Side-chain swaps in a minibinder against a Hymenobacter DUF4259 protein

The target is a DUF4259 domain-containing protein from Hymenobacter, and the sequence used here may be a single domain of it. The site is a mostly helical surface with adjoining loops, where nonpolar and aromatic side chains lie among polar and acidic ones. All structures are computed, and every change in binding is a prediction rather than a measurement.

Target sequence: MQNPIPPPQYWTAEAAQWAAQQLGLRYHDGMQDWPWEVAETAGLAQYFCLYSQIDGHAAPARRIVVLELILEAASNGALTDAELQAVWPHIKALLDHDAEALATTVEYWCVWQAEEANLDEEAFRLSPFLREWWRTHYPLPPPTAPE

Starting minibinder, 65 residues: MLTIAVLRRYFPDASDEQLEAFLRYAMSGDGSEAAFLRLLEIAMRLRRGSADDDRAARRRRRRRR

The predicted pose of the binder on its target:
């Protein structure tokens, strides 16, 4: 059985400002990619903990932005390969629980336009893990025309 | 076993409220004690190493939407 791809859901400026206050992170209006600009791998424990405190029904955008902090922090190169393998199951658990709300973010991080052989150069460190997860939950997105 | 005193050694500047939240997370089904300790060990390694310059996302920037 395969679920349809959910409608898009995104984090909001309110969610980012809230998360910044909770985590003591900088925020200003000129930031375009806030999670990328502030996520630190040393903060992973705090990010997982904060995610667990959010009511996903009442505040899905807050879960989405904190997931993006987690993905950035895990993918930025500071983890060893062994550490990344150890962290992945905990990311997967969040995705399994909140698959519908998080699907749009996961789809973006899969970088489906990249060839599988080129993921190291054209995608995120987590893209192979996220592609495998996606395949067990949703149909593959249709091919996008290449640029 | 994780306690507040153990957590304070990893986060000496954290508020009591933050440490209690960490403990609750570690005791939940998804935040097993062993998994959380692994995250703490990673954090300590990185803080000793000052990993800001090693924050290399692949050359691809995440696009907004």

In the starting model, the binder meets the target mainly through helices 2 and 3, while an arginine-rich tail after helix 4 reaches target Trp36, Glu68 and Tyr108. Each mutant is made from the best design so far, called the baseline, and is compared with it.

The first swap, R45V, replaces a helix 3 arginine that forms a salt bridge with target Glu83 and a hydrogen bond to the backbone of target Ala78. Predicted binding is reduced, and Arg45 stays. The mutant cannot be placed reliably on the target, plausibly because a short, uncharged valine can supply neither polar interaction.

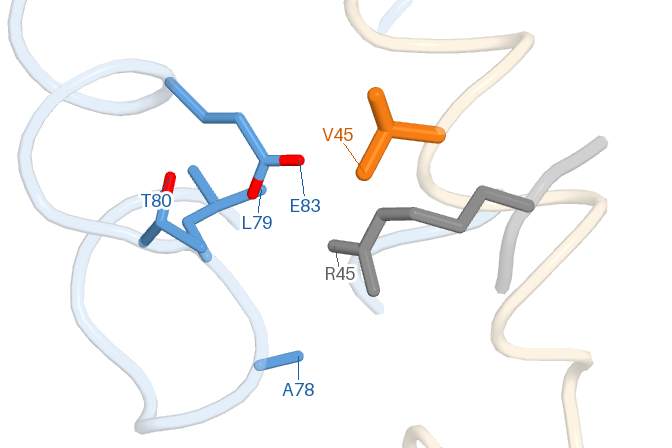
R45V beside target Ala78 and Glu83, with the old side chain in gray, the new one in orange and target residues in blue. Here and below, any dashes link polar atoms that lie close in one sampled model; a bond that most other predictions lack is treated as absent in the text.

I42Y+R47T+A51S changes Ile42 in helix 3, which rests against target Leu79 and Glu83, and two residues without a lasting target contact. The predicted effect is negative, and the swaps are dropped. The binding mode becomes uncertain. Tyrosine may be too bulky for the space beside target Leu79, although its effect is not isolated.

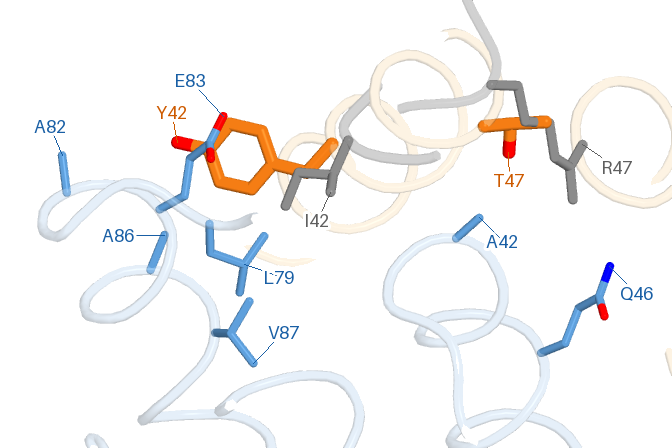
I42Y and R47T, with target residues including Ala42, Leu79 and Glu83.

A56V alters a helix 4 alanine that does not engage the target. Predicted binding is essentially unchanged, so the baseline stands. Valine also finds no partner, which suggests that its extra nonpolar surface goes unused.

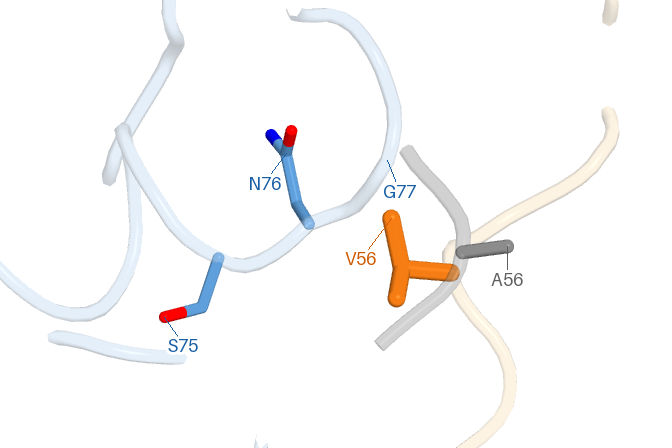
A56V near target Ser75, Asn76 and Gly77.

F22L replaces a helix 2 phenylalanine lying against target Gln46 and Cys49. Predicted binding is improved, and this mutant becomes the baseline. Leucine keeps the same partners, while binder Ala35 loses its contact with target His90. A smaller, more flexible side chain may fit the target helix more easily, but the contacts alone do not explain the gain.

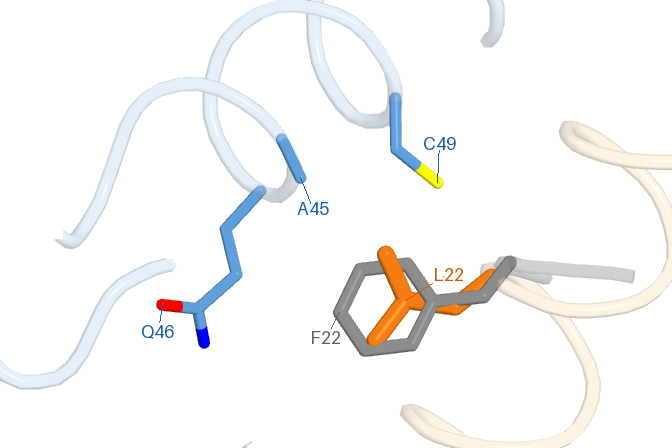
F22L with target Ala45, Gln46 and Cys49.

D54S removes a negative charge from a helix 4 position with no regular partner on the target. The predicted effect is neutral, and Asp54 is retained. Serine is equally uninvolved, so this charge probably matters little to the interface.

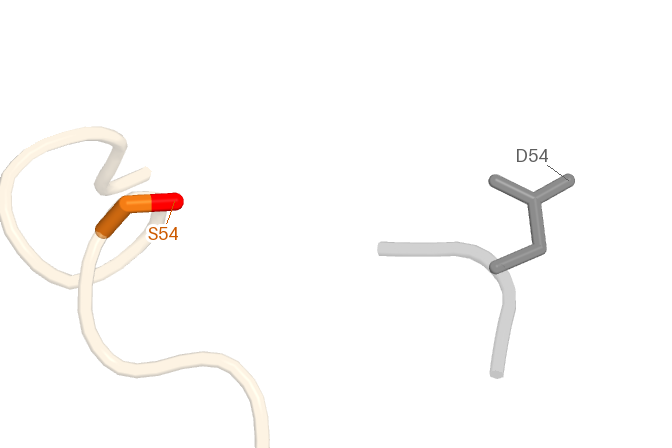
D54S, with the old binder laid onto the new pose and no target residue near enough to draw.

In L39Y, the residue replaced is a helix 3 leucine that touches target Ala45. Predicted binding is greatly reduced, and the swap is discarded. No dependable arrangement of the complex emerges. The likely reason is that leucine sits close against the target helix, leaving little room for a large ring with a polar hydroxyl.

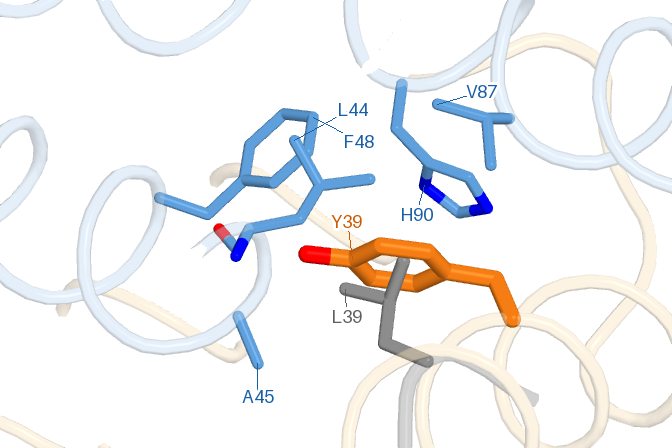
L39Y among target Leu44, Ala45, Phe48, Val87 and His90.

Y25H+R38N+R58K+R61N spans much of the binder. Tyr25 in helix 2 lies against target Phe48, Cys49 and Ser52, and Arg38 in helix 3 grazes target Ala82, Glu83 and Ala86. Arg58 in helix 4 just reaches target Ser75, and the backbone of tail residue Arg61 hydrogen-bonds to target Tyr108. The predicted effect is strongly negative, and the baseline holds. The mutant has no well-defined position on the target. A smaller, more polar histidine may cover the Phe48 patch poorly, but any of the four swaps could contribute.

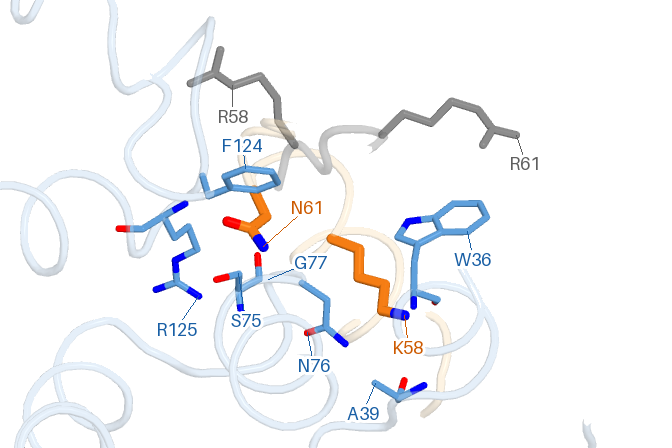
R58K and R61N laid onto the earlier design's pose, near target Trp36, Ser75 and Phe124.

Y25E+A43M+R62N changes the same tyrosine, along with helix 3 residue Ala43, which touches target Ala42, and tail residue Arg62, which brushes target Asp33 and Tyr108. Predicted binding is sharply reduced, and none of the swaps is kept. The complex is again poorly defined. Glutamate would put a charge against a largely nonpolar patch, and methionine could crowd a close alanine-to-alanine contact.

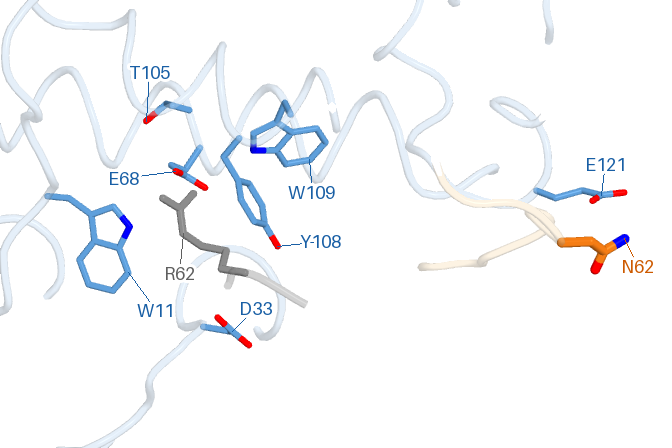
R62N laid onto the earlier design's pose, near target Asp33, Glu68 and Tyr108.

R38Q changes only the arginine that skims target Ala82, Glu83 and Ala86. It leaves predicted binding about the same and is not adopted. Glutamine keeps a faint contact with Ala86. Binder Ala35 and Leu39 pick up target His90 and Leu44, respectively, while binder Arg65 leaves target Tyr10. The charge at position 38 appears dispensable, despite the nearby glutamate.

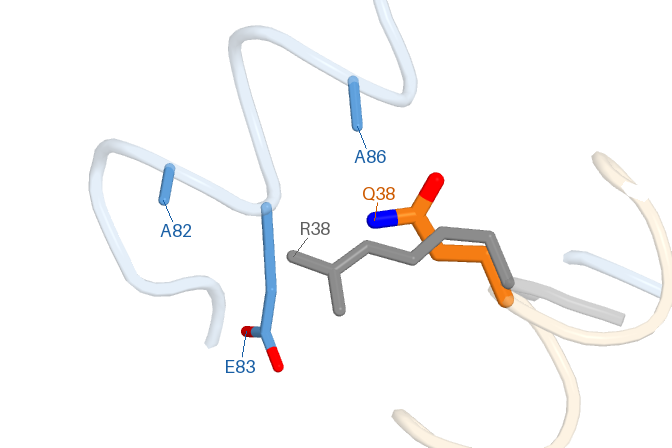
R38Q beside target Ala82, Glu83 and Ala86.

A5E+F11L+A21R+R38A combines another swap of that arginine with three nearer the N terminus. Ala5 in helix 1 is clear of the target, loop residue Phe11 touches target Gln46, and Ala21 in helix 2 lightly meets target Cys49 and Gln53. The predicted effect is negative, so the baseline remains. Leu11 still touches Gln46, and Arg21 lies against Gln53 and hydrogen-bonds to target Gln22, while Glu5 and Ala38 have no steady partners. Contacts elsewhere shift as they do with R38Q. These changes offer no clear cause, and they show that an added hydrogen bond need not bring a predicted gain.

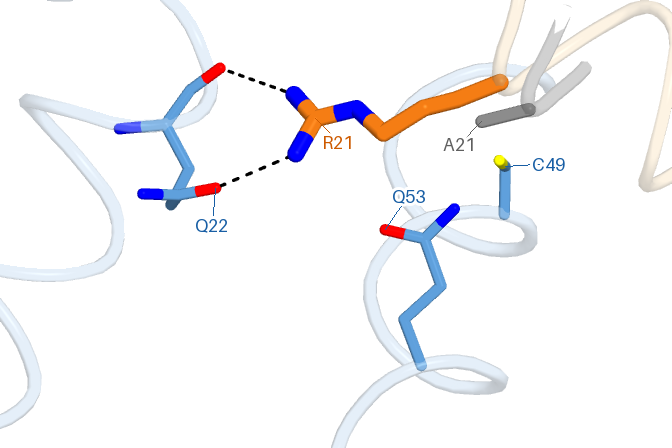
A21R with target Gln22, Cys49 and Gln53.

R64N replaces a tail arginine that has no persistent contact in the baseline. Predicted binding is effectively unchanged, and Arg64 stays. Asparagine only brushes target Tyr108, apparently too lightly to matter.

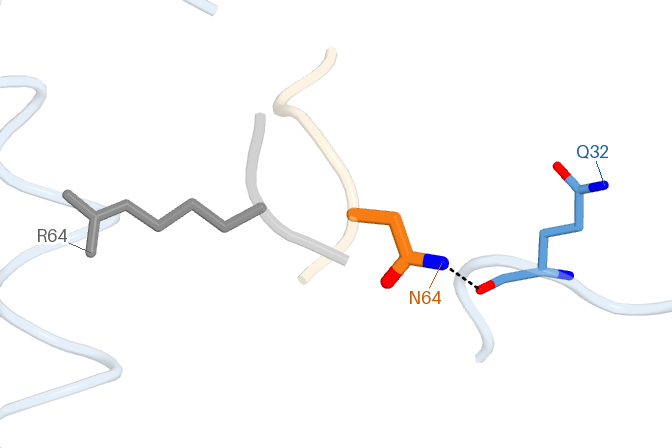
R64N near target Gln32, with the old binder laid onto the new pose.

F11L+R24D+R38V+G49A alters Phe11, next to target Gln46, and the peripheral Arg38, together with Arg24 in helix 2 and loop residue Gly49, neither of which engages the target. The result is a large reduction in predicted binding, and the mutant is set aside. With no reliable model of the complex, the cause is open. It may lie within the binder, since valine is a weak helix former and a loop glycine can adopt conformations that alanine disfavors.

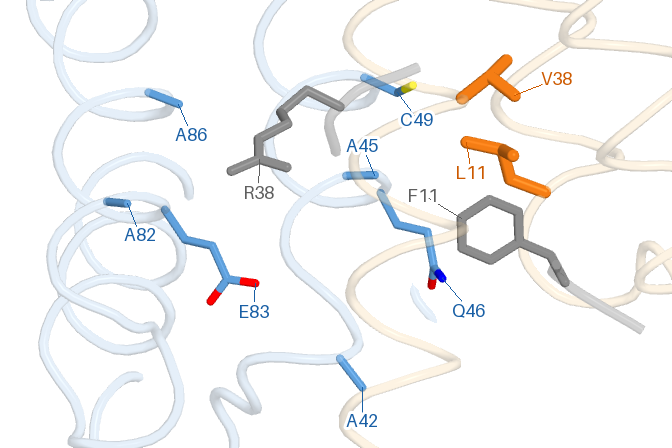
F11L and R38V, with target residues including Gln46, Ala82, Glu83 and Ala86.

G31Q adds a side chain in the loop between helices 2 and 3, where glycine makes no stable contact. The predicted effect is positive, and Gln31 joins Leu22 in the baseline. The glutamine rests against target His90, and the binder shifts on the target. His90 also gains a hydrogen bond from the backbone of binder Ala35 and a contact with binder Leu39, while binder Leu22 reaches target Ala45. In exchange, binder Phe36, Arg63 and Arg65 release target Ala45, Tyr108 and Tyr10, respectively. Closer engagement of His90 probably outweighs these losses.

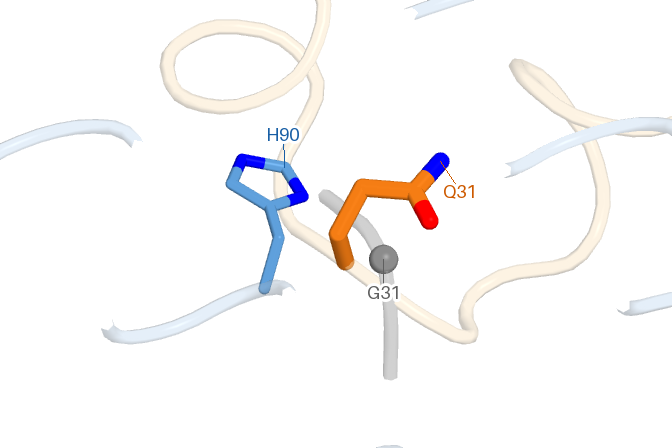
G31Q beside target His90.

In L22I+Q31M+R63A+R64Y, all four original residues touch the target. Leu22 meets target Ala45, Gln46 and Cys49, and Gln31 meets target His90. In the tail, Arg63 now forms a salt bridge with target Asp33, and Arg64 lies on target Tyr108 and hydrogen-bonds to it through its own backbone. Predicted binding is reduced, and the baseline is kept. Ile22 only grazes Cys49, and both tail positions disengage, although Met31 touches target Phe48 as well as His90. Binder Phe36 and Leu46 gain contacts, but His90 loses Leu39 and keeps only a packing contact with Ala35. A poorer fit of the β-branched isoleucine and the lost polar interactions are both plausible causes.

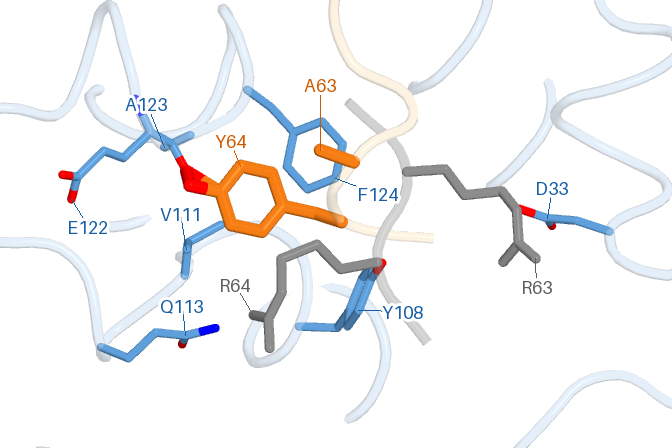
R64Y and R63A, with target residues including Asp33, Tyr108 and Phe124.

R58Q replaces a helix 4 arginine that now hydrogen-bonds to the backbone of target Trp36 and Ala39 and lies against target Asn76. The predicted effect is neutral, and the swap is not carried forward. Glutamine retains just a slight contact with Asn76. The arginine's hydrogen bonds therefore seem to add little, perhaps because water can replace them.

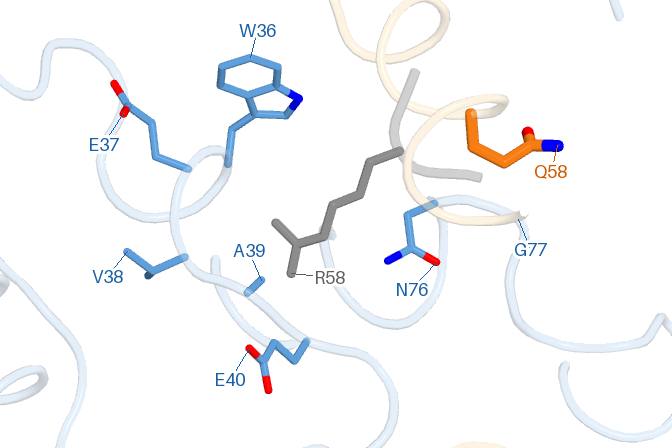
R58Q near target Trp36, Ala39 and Asn76.

Y25R+A43Y+R61Q changes Tyr25 on the target's Phe48 patch, Ala43 opposite target Ala42, and Arg61, now in marginal contact with target Phe124. Predicted binding is greatly reduced, and all three swaps are dropped. The binder's placement becomes unreliable. Charge at position 25 and bulk at position 43 are again suspects, and again cannot be separated.

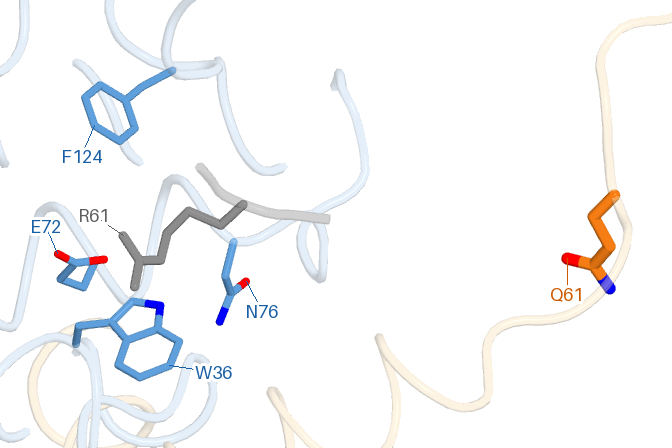
R61Q laid onto the earlier design's pose, near target Trp36, Glu72, Asn76 and Phe124.

L7I+F11L+R58K changes Leu7 in helix 1, which is off the interface, Phe11 beside target Gln46, and Arg58 at target Trp36, Ala39 and Asn76. Predicted binding is improved, and all three swaps enter the baseline. Neither Ile7 nor Leu11 holds a target contact, Lys58 touches target Gly77, and binder Gln18 loses a hydrogen bond to the backbone of target Gln22. These contacts do not account for the gain, which might come from packing within the binder. F11L and R58K also occur in earlier rejected mutants, so the outcome of a group is a poor guide to each member.

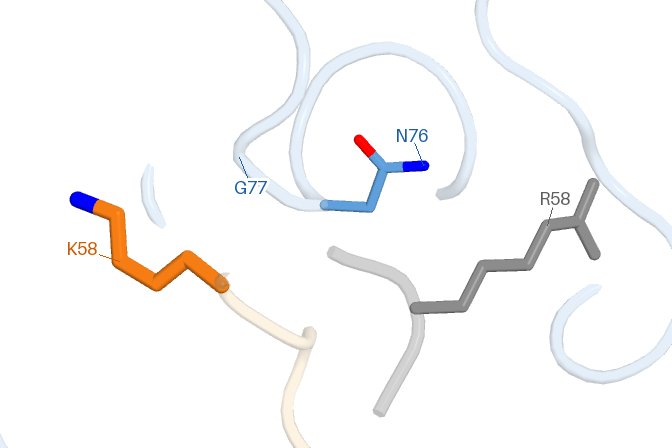
R58K near target Asn76 and Gly77, with the old binder laid onto the new pose.

Y25L changes only the tyrosine that covers target Phe48, Cys49 and Ser52. The predicted effect is strongly negative, and Tyr25 is retained. The mutant yields no trustworthy binding mode, so nonpolar character alone is apparently insufficient. Together with the histidine, glutamate and arginine mutants, this suggests a need for tyrosine's broad ring, its hydroxyl, or both.

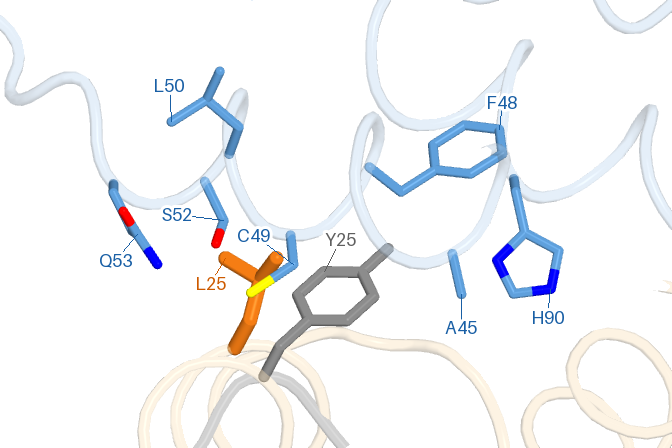
Y25L laid onto the earlier design's pose, with target residues including Phe48, Cys49 and Ser52.

M1P+A21K+L23A+R55A changes Ala21, which just reaches target Cys49 and Gln53, and three residues without steady contacts, at the N terminus and in helices 2 and 4. Predicted binding is improved, and the mutant becomes the baseline. Lys21 lies along target Gln53, and binder Gln18, Phe36 and Arg45 gain packing against target Gln46, Ala45 and Glu83, respectively. Helices 2 and 3 may sit more snugly as a result. Lysine cannot take sole credit, especially as Arg21 also reaches Gln53 in a mutant with reduced predicted binding.

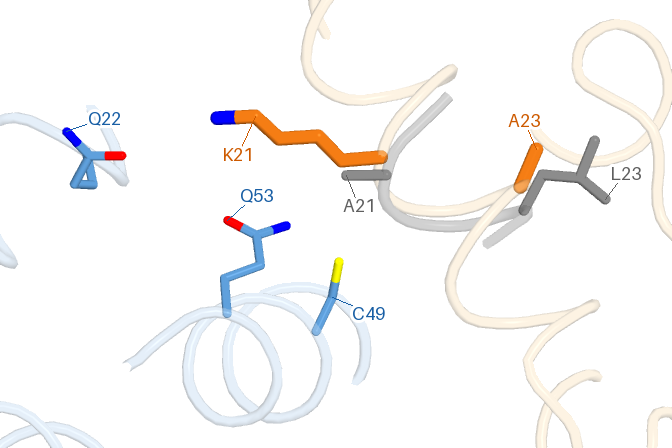
A21K and L23A, with target Gln22, Cys49 and Gln53.

This mutant is the best design overall and carries M1P+L7I+F11L+A21K+F22L+L23A+G31Q+R55A+R58K. Its predicted binding is greatly improved over the start, and its interface is modelled with confidence.

Final sequence: PLTIAVIRRYLPDASDEQLEKLARYAMSGDQSEAAFLRLLEIAMRLRRGSADDDAAAKRRRRRRR

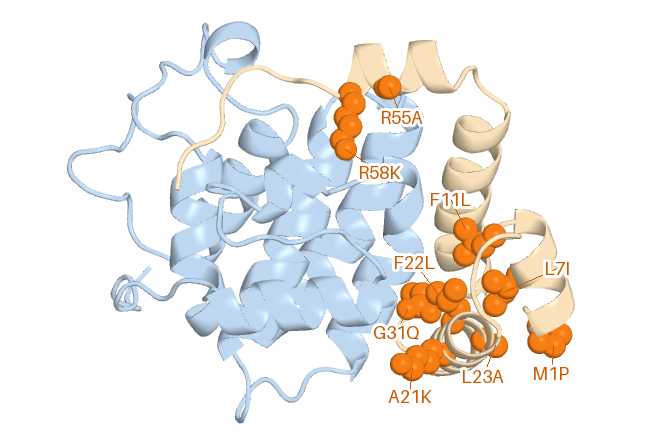
The whole final complex, with the target in pale blue, the binder in pale orange and side chains that differ from the start as orange spheres.

The predictions favor a binder that fits helices 2 and 3 closely against two stretches of the target, Thr41 to Gln53 and Ala78 to His90. On helix 2, they favor tyrosine at position 25 over target Phe48, Cys49 and Ser52, and leucine in preference to phenylalanine at 22. In the following loop, they prefer glutamine to glycine at 31, where it reaches target His90. On helix 3, they favor leucine at 39 and an arginine at 45 that links target Glu83 and the Ala78 backbone. Each of these preferences rests on a single-swap comparison. Lysine at 21, isoleucine at 42 and a small residue at 43 are supported only by combined mutants.

The changes to avoid are replacing Tyr25, putting a bulky ring at 39 and removing the long, charged side chain at 45, with added bulk at 42 or 43 also suspect. The binder's basic tail suits target Glu68 and Glu72 in the final model, but its partners vary between designs, so its individual contacts deserve less weight. The single swaps tried at binder positions 38, 54, 56, 58 and 64 leave predicted binding about the same, making these the likeliest places to tolerate variation.